Changing a nanobody against a fungal lipid transfer protein, step by step

Target, phosphatidylglycerol/phosphatidylinositol transfer protein from Aspergillus fumigatus: MKLISTAATLFVCLAPLSASARSISFFDSTQAPIQLETFPVKGDNPLVYCSDPSGNILQIESVDLVPNPPLPGQTLSINASGNLKERVEEGAYVALEVKYGLITLIKQTADLCEQIKNVDLECPLEKGEMTLTKQVDLPSHIPPGKYNVHADVYTKDGKKITCLDAHDIEFKIRP
Starting nanobody, the first working design, with residues counted straight along the chain: QVQLQESGGGLVQAGGSLRLSCAASGNNSLSGSAGWYRQAPGKEREFVAAILWFGLTFYADSVKGRFTISRDNAKNTVYLQMNSLKPEDTAVYYCASGGEKYWGQGTQVTVSS

A model of the two together, with the target as the first chain:
């Protein structure tokens, strides 16, 4: 998945630790069954889609993180694959929000094509099957606590490429 | 291999400002994270600030509100804007990338009272 660098990159950088594949267990199981519509991203990762991904330009096949959860001060290996239904041109963007507990750390729109350079990709991204194998080094001084990530990705013309969430990603004090 | 070159250090009076730059070269030189550390004479190297490639930042408590880390991906460069400098900020400042895998040679910052 050479394309999902912004989403995978954002995902990687925030090291969605502690968020188990069962982070939904945080919700009381006696609540209304609205949780029946959750859309996990395939693979060993803490990502979920924001909504039904069937119409997304990026069709993610899998995302595998090693380690999962990612750890401060360690190398994170990312193996991802998928299919891009349309060519993605310069002008694509990411609406990114990162929270630390209730505090908003980032809420901004970022240039997708600039962000993917961090994983040695550049626009235009061609239609078709894609794979990504990359290593990213995390800083050792990430404040411990719970992080929430929302990344909503669009083409220049506002068509949805993908939308990914990582909920309750917990960093613990490094030993 | 990643190579890091710091610049922008020097002598400044207390209350003044300096901007440090760290130019990076090499494959994936700023992938993941970059940061600044400092080492005063007779002390251990200490963390100052870190930035992830999408802009998430972390700061040591001693510099919060006075220092700002930023990056320019087009120039493959990380900056440290240091305001309201104090004599205790006097140190050699080191740029690091790849978490803490790669280090520059350092640039001296001296804050006179």
């Amino acid at each position: 998945m050479k394309l999902i660098s912004t989403a995978a990159t954002l995902f990687v950088c925030l090291a969605p630790l502690s968020a188990s594949a069962r982070s939904i267990s945080f919700f009381d199981s006696t609540q209304a069954p609205i949780q029946l519509e959750t859309f996990p991203v395939k693979g060993d990762n803490p990502l979920v889609y924001c909504s039904d991904p069937s119409g997304n330009i990026l069709q993610i096949e899998s995302v595998d993180l090693v380690p999962n959860p990612p750890l401060p001060g360690q190398t994170l290996s990312i193996n991802a694959s998928g299919n891009l239904k349309e060519r993605v041109e310069e002008g694509a963007y990411v609406a990114l929000e990162v929270k630390y507990g209730l505090i908003t750390l980032i809420k901004q729109t970022a240039d997708l094509c600039e962000q993917i350079k961090n994983v040695d990709l550049e626009c235009p991204l061609e239609k078709g099957e894609m794979t990504l194998t990359k290593q990213v080094d995390l800083p050792s001084h990430i404040p411990p606590g719970k992080y929430n990530v929302h990344a909503d990705v669009y083409t220049k013309d506002g068509k949805k490429i993908t939308c990914l969430d990582a909920h309750d990603i917990e960093f613990k004090i490094r030993p | 291999q990643v190579q890091l070159q710091e610049s922008g250090g020097g002598l400044v009076q207390a209350g003044g400002s300096l901007r440090l730059s760290c130019a990076a070269s090499g494959n994936n030189s700023l992938s993941g994270s970059a940061g600044w550390y400092r080492q005063a004479p007779g002390k251990e190297r200490e963390f100052v600030a870190a930035i992830l490639w999408f802009g998430l930042t972390f700061y040591a408590d001693s510099v919060k509100g006075r220092f700002t880390i930023s990056r320019d991906n087009a120039k493959n460069t990380v900056y440290l804007q240091m305001n309201s400098l104090k004599p205790e900020d006097t140190a050699v400042y080191y740029c690091a990338s790849g978490g803490e895998k790669y280090w520059g040679q350092g640039t001296q910052v001296t804050v006179s009272s």
Structures and outcomes alike are computed here: every gain, loss or lack of change in binding is an estimate, not a measurement.

Step 1. Could I trouble you to assess whether N27Q, L52R and F54L together turn this binder into a better or a worse binder?
Prediction: A much worse binder, so the working design stays as it is. In that design, the binder's N27 has no steady contact with the target. Its L52 rests against target C13 and P139, while F54 sits among target L10, C13, L14, L96 and I106, and its backbone hydrogen-bonds to Q108. The modelled variant has no trustworthy placement, so its new contacts can't be read. Putting a charged arginine where leucine met a largely nonpolar patch may contribute, but the three changes aren't separated.

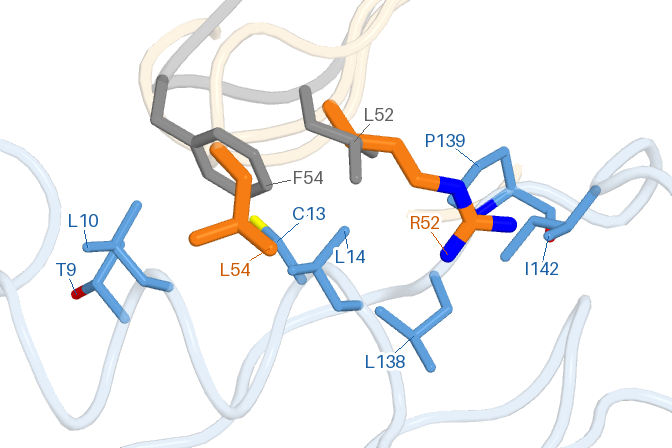
Close-up of F54L and L52R, laid onto the earlier design's pose, near target T9, L10, C13, L14, L138, P139 and I142, with the old side chain gray, the new one orange and the target's residues blue. Throughout, dashed lines are the polar contacts of just the one model drawn; some don't hold up in repeat predictions, and the text doesn't count them.

Step 2. What would you expect if K101V were applied to the working design and then tested against the target?
Prediction: Expect far weaker binding; the change is not kept. K101, in the binder's CDR3, hydrogen-bonds to target T75 and both touches and forms a salt bridge with target D137. The model finds no reliable position for the valine variant. This is a single change, so the predicted loss belongs to it. A likely reason is charge: valine has none, and cannot replace lysine's attraction to an aspartate.

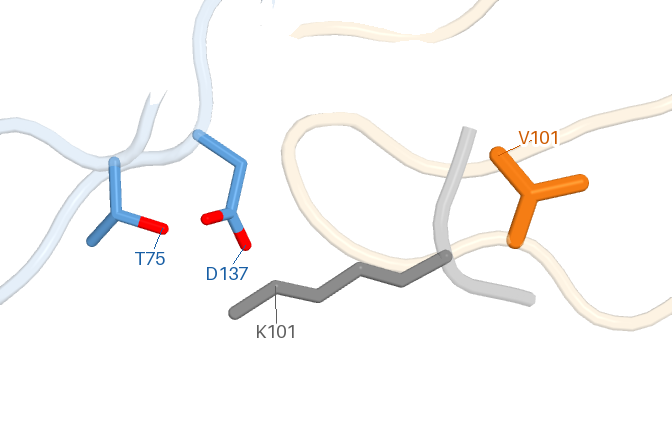
Close-up of K101V, laid onto the earlier design's pose, near target T75 and D137.

Step 3. Is binding impaired by S33F, W53I and F54Y, made together in the working design?
Prediction: Yes, severely impaired, and the working design is unchanged. S33, in CDR1, hydrogen-bonds to the backbone of target D137 and touches P139. In CDR2, W53 lies against target T9, V12, C13, N118 and V136, and F54 fills its place among L10, C13, L14, L96 and I106. No dependable modelled pose shows what the replacements do. Phenylalanine at 33 lacks serine's hydroxyl, which may cost the bond to D137, but the blame can't be divided among the three.

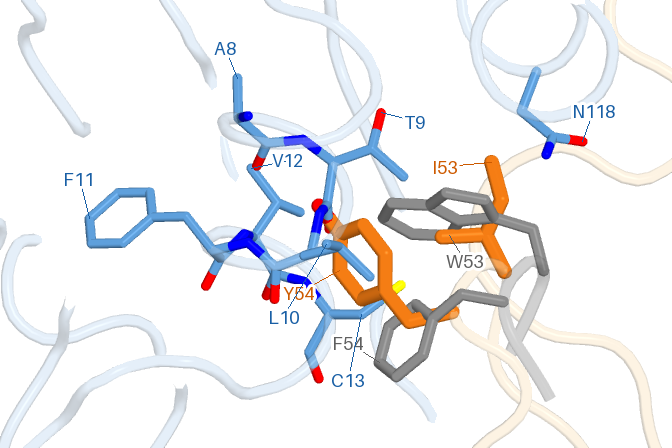
Close-up of F54Y and W53I, laid onto the earlier design's pose, near target A8, T9, L10, F11, V12, C13 and N118.

Step 4. If the working design carried N28I, S33W and W53F, would it lose grip on the target?
Prediction: Yes, its grip would loosen greatly, and none of the three is carried forward. Before the changes, N28 makes only faint contact with target N118 and D120. S33 holds the backbone of target D137 and meets P139, and W53 covers T9, V12, C13, N118 and V136. The variant's placement is too uncertain to give new contacts. Tryptophan at 33 is far larger than serine, so crowding is one possible cause. The trial does not show whether W53F would hurt by itself.

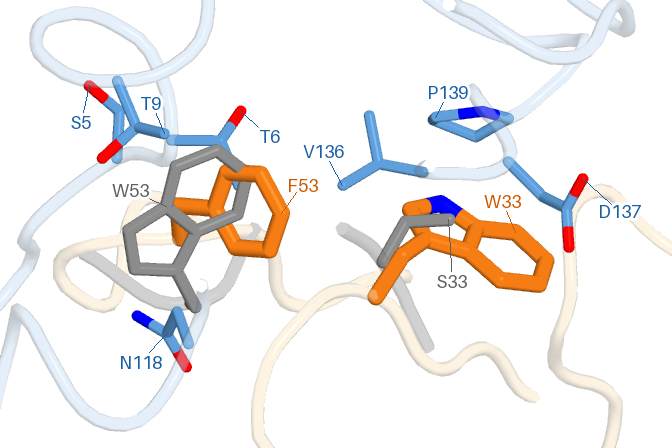
Close-up of W53F and S33W near target S5, T6, T9, N118, V136, D137 and P139.

Step 5. Could I trouble you to assess whether L52F, F54L and G99R turn the working design into a better or a worse binder?
Prediction: A much worse one; the working design stands. L52 starts out against target C13 and P139, and F54 against L10, C13, L14, L96 and I106, with its backbone bonded to Q108. G99, in CDR3, only grazes target D137, L138 and P139. The model is not confident where the altered binder sits. Arginine is much bulkier than glycine and may not fit so close to the target, though any of the three changes could be responsible.

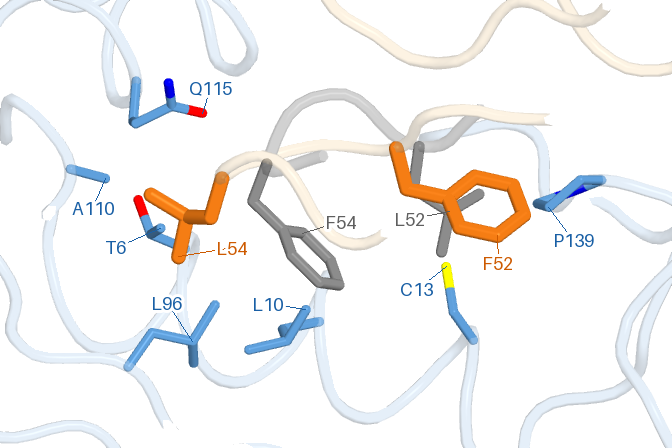
Close-up of F54L and L52F near target T6, L10, C13, L96, A110, Q115 and P139.

Step 6. What would you expect if E100L were applied to the working design and then tested against the target?
Prediction: Expect much weaker binding, so glutamate stays. E100 sits in CDR3 and hydrogen-bonds to target S140. With leucine, the computed complex has no pose worth trusting. Only one residue changes, so the predicted drop can be assigned to it. Leucine's side chain is nonpolar and cannot make that hydrogen bond, which probably matters here.

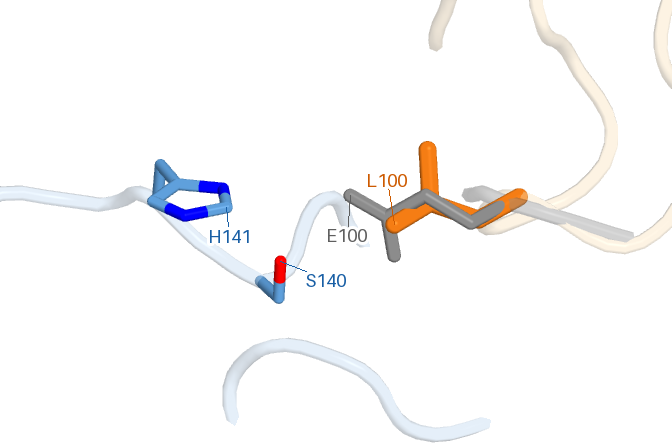
Close-up of E100L, laid onto the earlier design's pose, near target S140 and H141.

Step 7. Is binding impaired by L56F in the working design?
Prediction: Yes, heavily, and leucine is retained. L56, in CDR2, nestles against target L14, L105 and I106. The phenylalanine variant gives no pose firm enough to read. Both side chains are nonpolar, so lost greasiness is an unlikely explanation. Phenylalanine's greater size may be the problem, though the contacts can't confirm it.

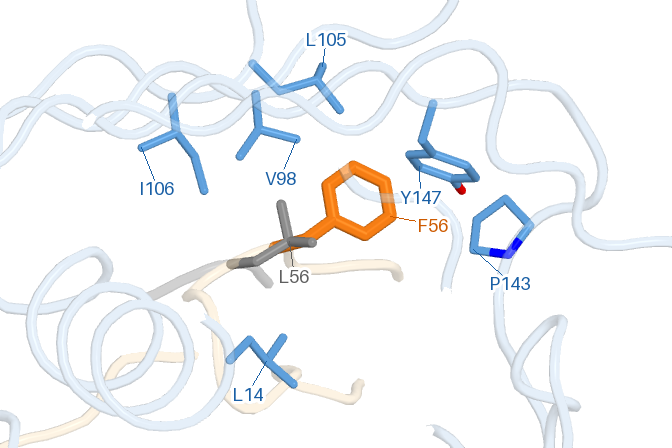
Close-up of L56F near target L14, V98, L105, I106, P143 and Y147.

Step 8. If G98P were made in the working design, would it lose grip on the target?
Prediction: Yes, its grip would loosen, though less drastically than a collapse, and glycine remains. G98 only brushes target D137, whereas P98 presses against it. The modelled pose shifts, and the neighbouring G99 gains a backbone-to-backbone hydrogen bond with target L138. In exchange, the binder's S33 loses its hydrogen bond to the backbone of D137. Proline is much stiffer than glycine, which may be what disturbs the arrangement. More contact at the changed residue does not guarantee better predicted binding.

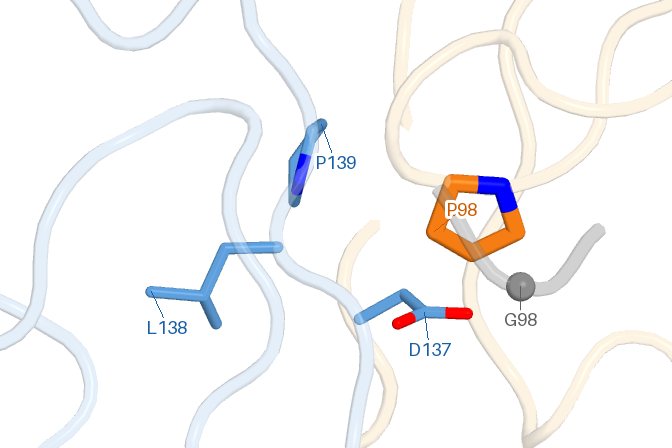
Close-up of G98P near target D137, L138 and P139.

Step 9. Could I trouble you to assess whether F54H turns the working design into a better or a worse binder?
Prediction: A much worse binder; phenylalanine is kept. F54 is surrounded by target L10, C13, L14, L96 and I106, and its backbone hydrogen-bonds to Q108. The histidine variant has no settled modelled position. Here position 54 is changed alone, so the result is its own. Histidine is aromatic too, but more polar, which likely suits these mostly nonpolar neighbours poorly.

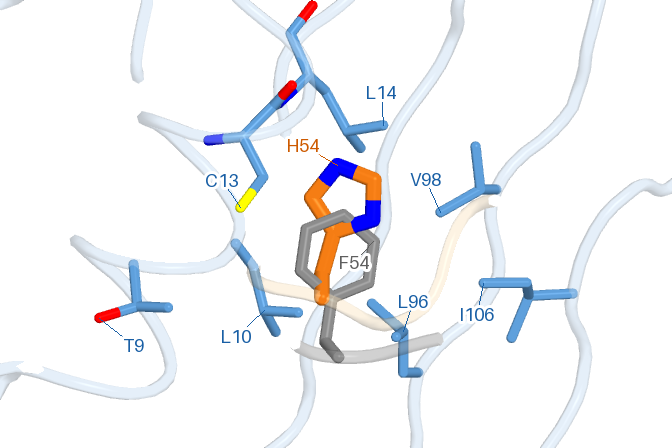
Close-up of F54H, laid onto the earlier design's pose, near target T9, L10, C13, L14, L96, V98 and I106.

Step 10. What would you expect if G99A were applied to the working design and then tested against the target?
Prediction: Expect stronger binding, and G99A becomes part of the working design. G99 touches target D137, L138 and P139 only lightly. A99 rests firmly on target G73 and D137, and its backbone hydrogen-bonds to that of L138. Elsewhere, the binder's A50 now meets P139, while the backbone of F54 gives up its bond to Q108. Alanine's small methyl group probably adds contact without demanding much room.

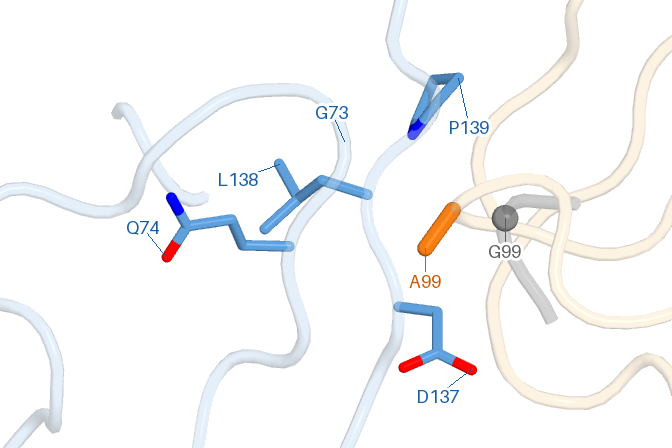
Close-up of G99A near target G73, Q74, D137, L138 and P139.

Step 11. Is binding impaired by G32N, A50Q and W53M, added to the working design that now holds A99?
Prediction: Yes, impaired, and the three are dropped. G32 grazes target D137; N32 grazes N118 instead. A50 meets P139, while Q50 meets both P139 and H141 and hydrogen-bonds to the backbone of H141. W53 covers target C13, N118 and V136, but M53 keeps only N118. The pose also moves: F54 gains A110 and Q115, and F58 loses Y147. The reduced coverage at 53 may outweigh the gains, but the changes were not tried apart.

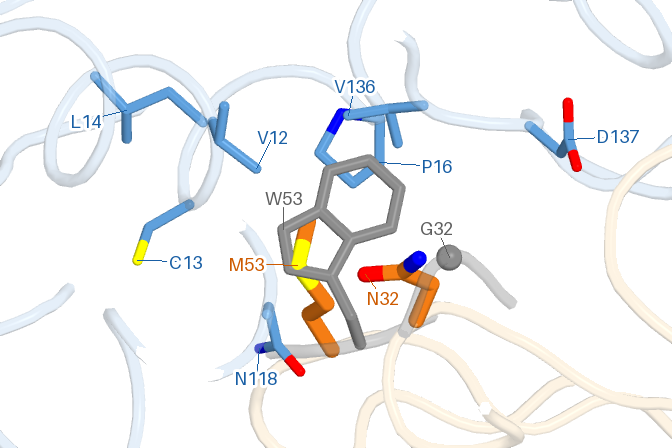
Close-up of W53M and G32N near target V12, C13, L14, P16, N118, V136 and D137.

Step 12. If the working design carried S33Y, A50F and A99Y, would it lose grip on the target?
Prediction: Yes, very badly, and the working design keeps its residues. S33 bonds to the backbone of target D137, A50 rests on P139, and A99 touches G73 and D137 while its backbone pairs with L138. The model can't place the variant with confidence. All three replacements are large aromatics in place of small residues, so crowding is a reasonable guess, but which one does the damage is unknown.

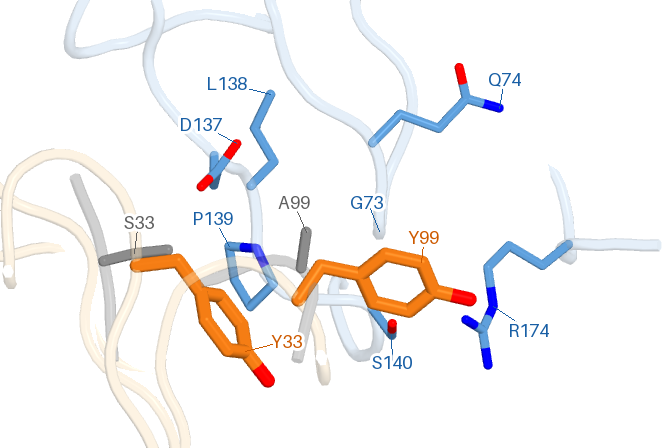
Close-up of A99Y and S33Y, laid onto the earlier design's pose, near target G73, Q74, D137, L138, P139, S140 and R174.

Step 13. Could I trouble you to assess whether S31R, F54Y and G98S turn the working design into a better or a worse binder?
Prediction: A much worse binder, so nothing is carried forward. S31 has no lasting contact with the target. In the current pose F54 only skims target L96, I106, Q108 and Q115, and G98 does the same with D137 and L138. No reliable pose emerges for the variant. These light contacts don't explain so large a predicted loss, and the trial can't say which change causes it.

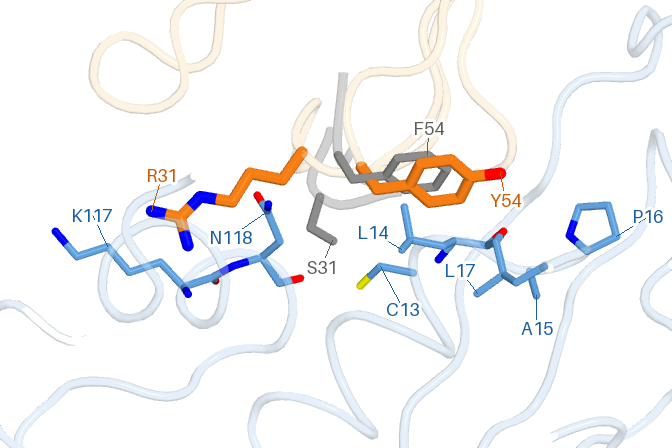
Close-up of F54Y and S31R, laid onto the earlier design's pose, near target C13, L14, A15, P16, L17, K117 and N118.

Step 14. What would you expect if W53F, G55N and T57A were applied to the working design and then tested against the target?
Prediction: Expect stronger binding; all three join A99 in the working design. W53 lies on target C13, N118 and V136, whereas F53 lies on V12 and V136. G55 loses a faint touch on I106 when it becomes N55, and position 57 has no steady contact before or after. F54 gains A110 and Q115, while F58 loses Y147. Those last shifts also appeared in step 11, where predicted binding fell, so they don't account for the gain. The contacts leave it unexplained, and credit belongs to the trio.

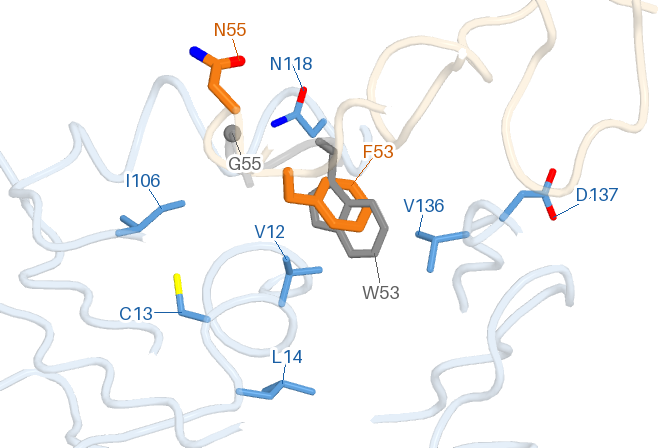
Close-up of W53F and G55N near target V12, C13, L14, I106, N118, V136 and D137.

Step 15. Is binding impaired by A99S in the working design?
Prediction: Yes, impaired, and alanine stays. A99 touches target G73, Q74 and D137, and its backbone hydrogen-bonds to that of L138. S99 keeps only D137. The binder's K101 also stops resting on D137, though F58 regains Y147. Serine is close to alanine in size but more polar, so polarity may be what disfavors it here.

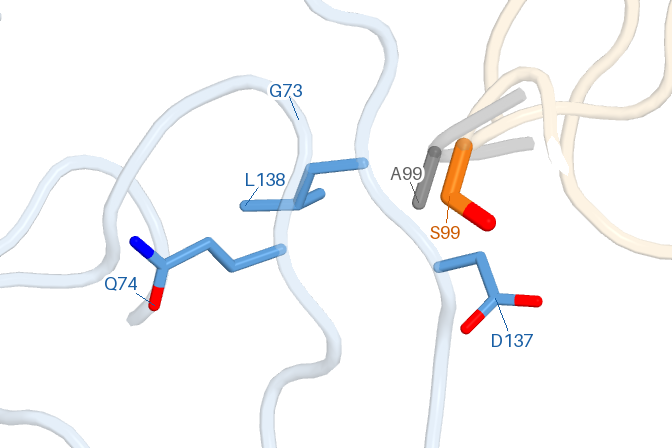
Close-up of A99S near target G73, Q74, D137 and L138.

The best design overall is the one reached at step 14, carrying W53F, G55N, T57A and G99A. It is predicted to bind far better than the start, with moderate confidence in its modelled interface: QVQLQESGGGLVQAGGSLRLSCAASGNNSLSGSAGWYRQAPGKEREFVAAILFFNLAFYADSVKGRFTISRDNAKNTVYLQMNSLKPEDTAVYYCASGAEKYWGQGTQVTVSS

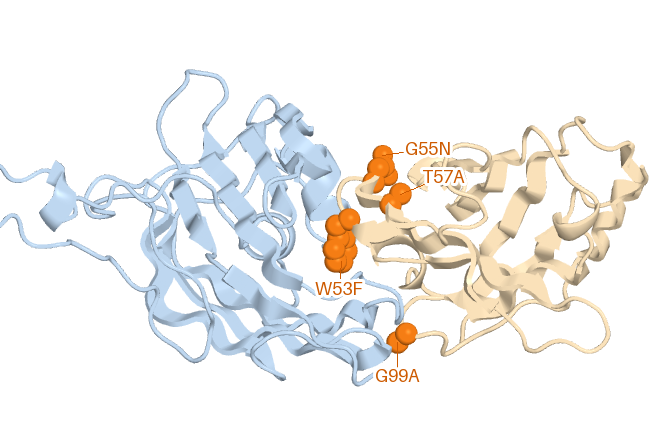
The whole final complex, with the target pale blue, the binder pale orange and the side chains that differ from the start shown as orange spheres.

What this target wants from a binder

The predictions favor a CDR3 that meets the target's D137 to S140 stretch with specific partners. Position 101 wants a positive charge facing target D137; uncharged valine fares far worse. Position 100 wants a side chain able to hydrogen-bond with S140, as glutamate does and leucine cannot. Position 99 wants something very small and nonpolar: alanine beats both glycine and serine, while arginine and tyrosine appear only in failing combinations. Position 98 favors glycine over proline; serine there was tried only in company.

In CDR2, the predictions favor nonpolar side chains of the right size. Position 54 wants phenylalanine, and histidine alone is strongly disfavored. Leucine and tyrosine also fail there, but always beside other changes. Position 56 wants leucine rather than the larger phenylalanine. Position 53 can take phenylalanine in the right company, though another combination containing it fails; isoleucine and methionine have only been seen in losing groups. Leucine at 52 and alanine at 50 remain the safer choices, again without isolated tests.

In CDR1, serine at 33 can hold the backbone of D137. Phenylalanine, tryptophan and tyrosine all accompany large predicted losses there, so bulky aromatics look risky, if not proven guilty. The framework residues Y37 and F47, which meet target H141, and F58, which meets I142 and P143, also belong to the modelled interface but were never varied. Above all, the predictions advise against removing the CDR3 charge or hydrogen bond, making F54 more polar, or assuming that a larger side chain or an extra contact will help.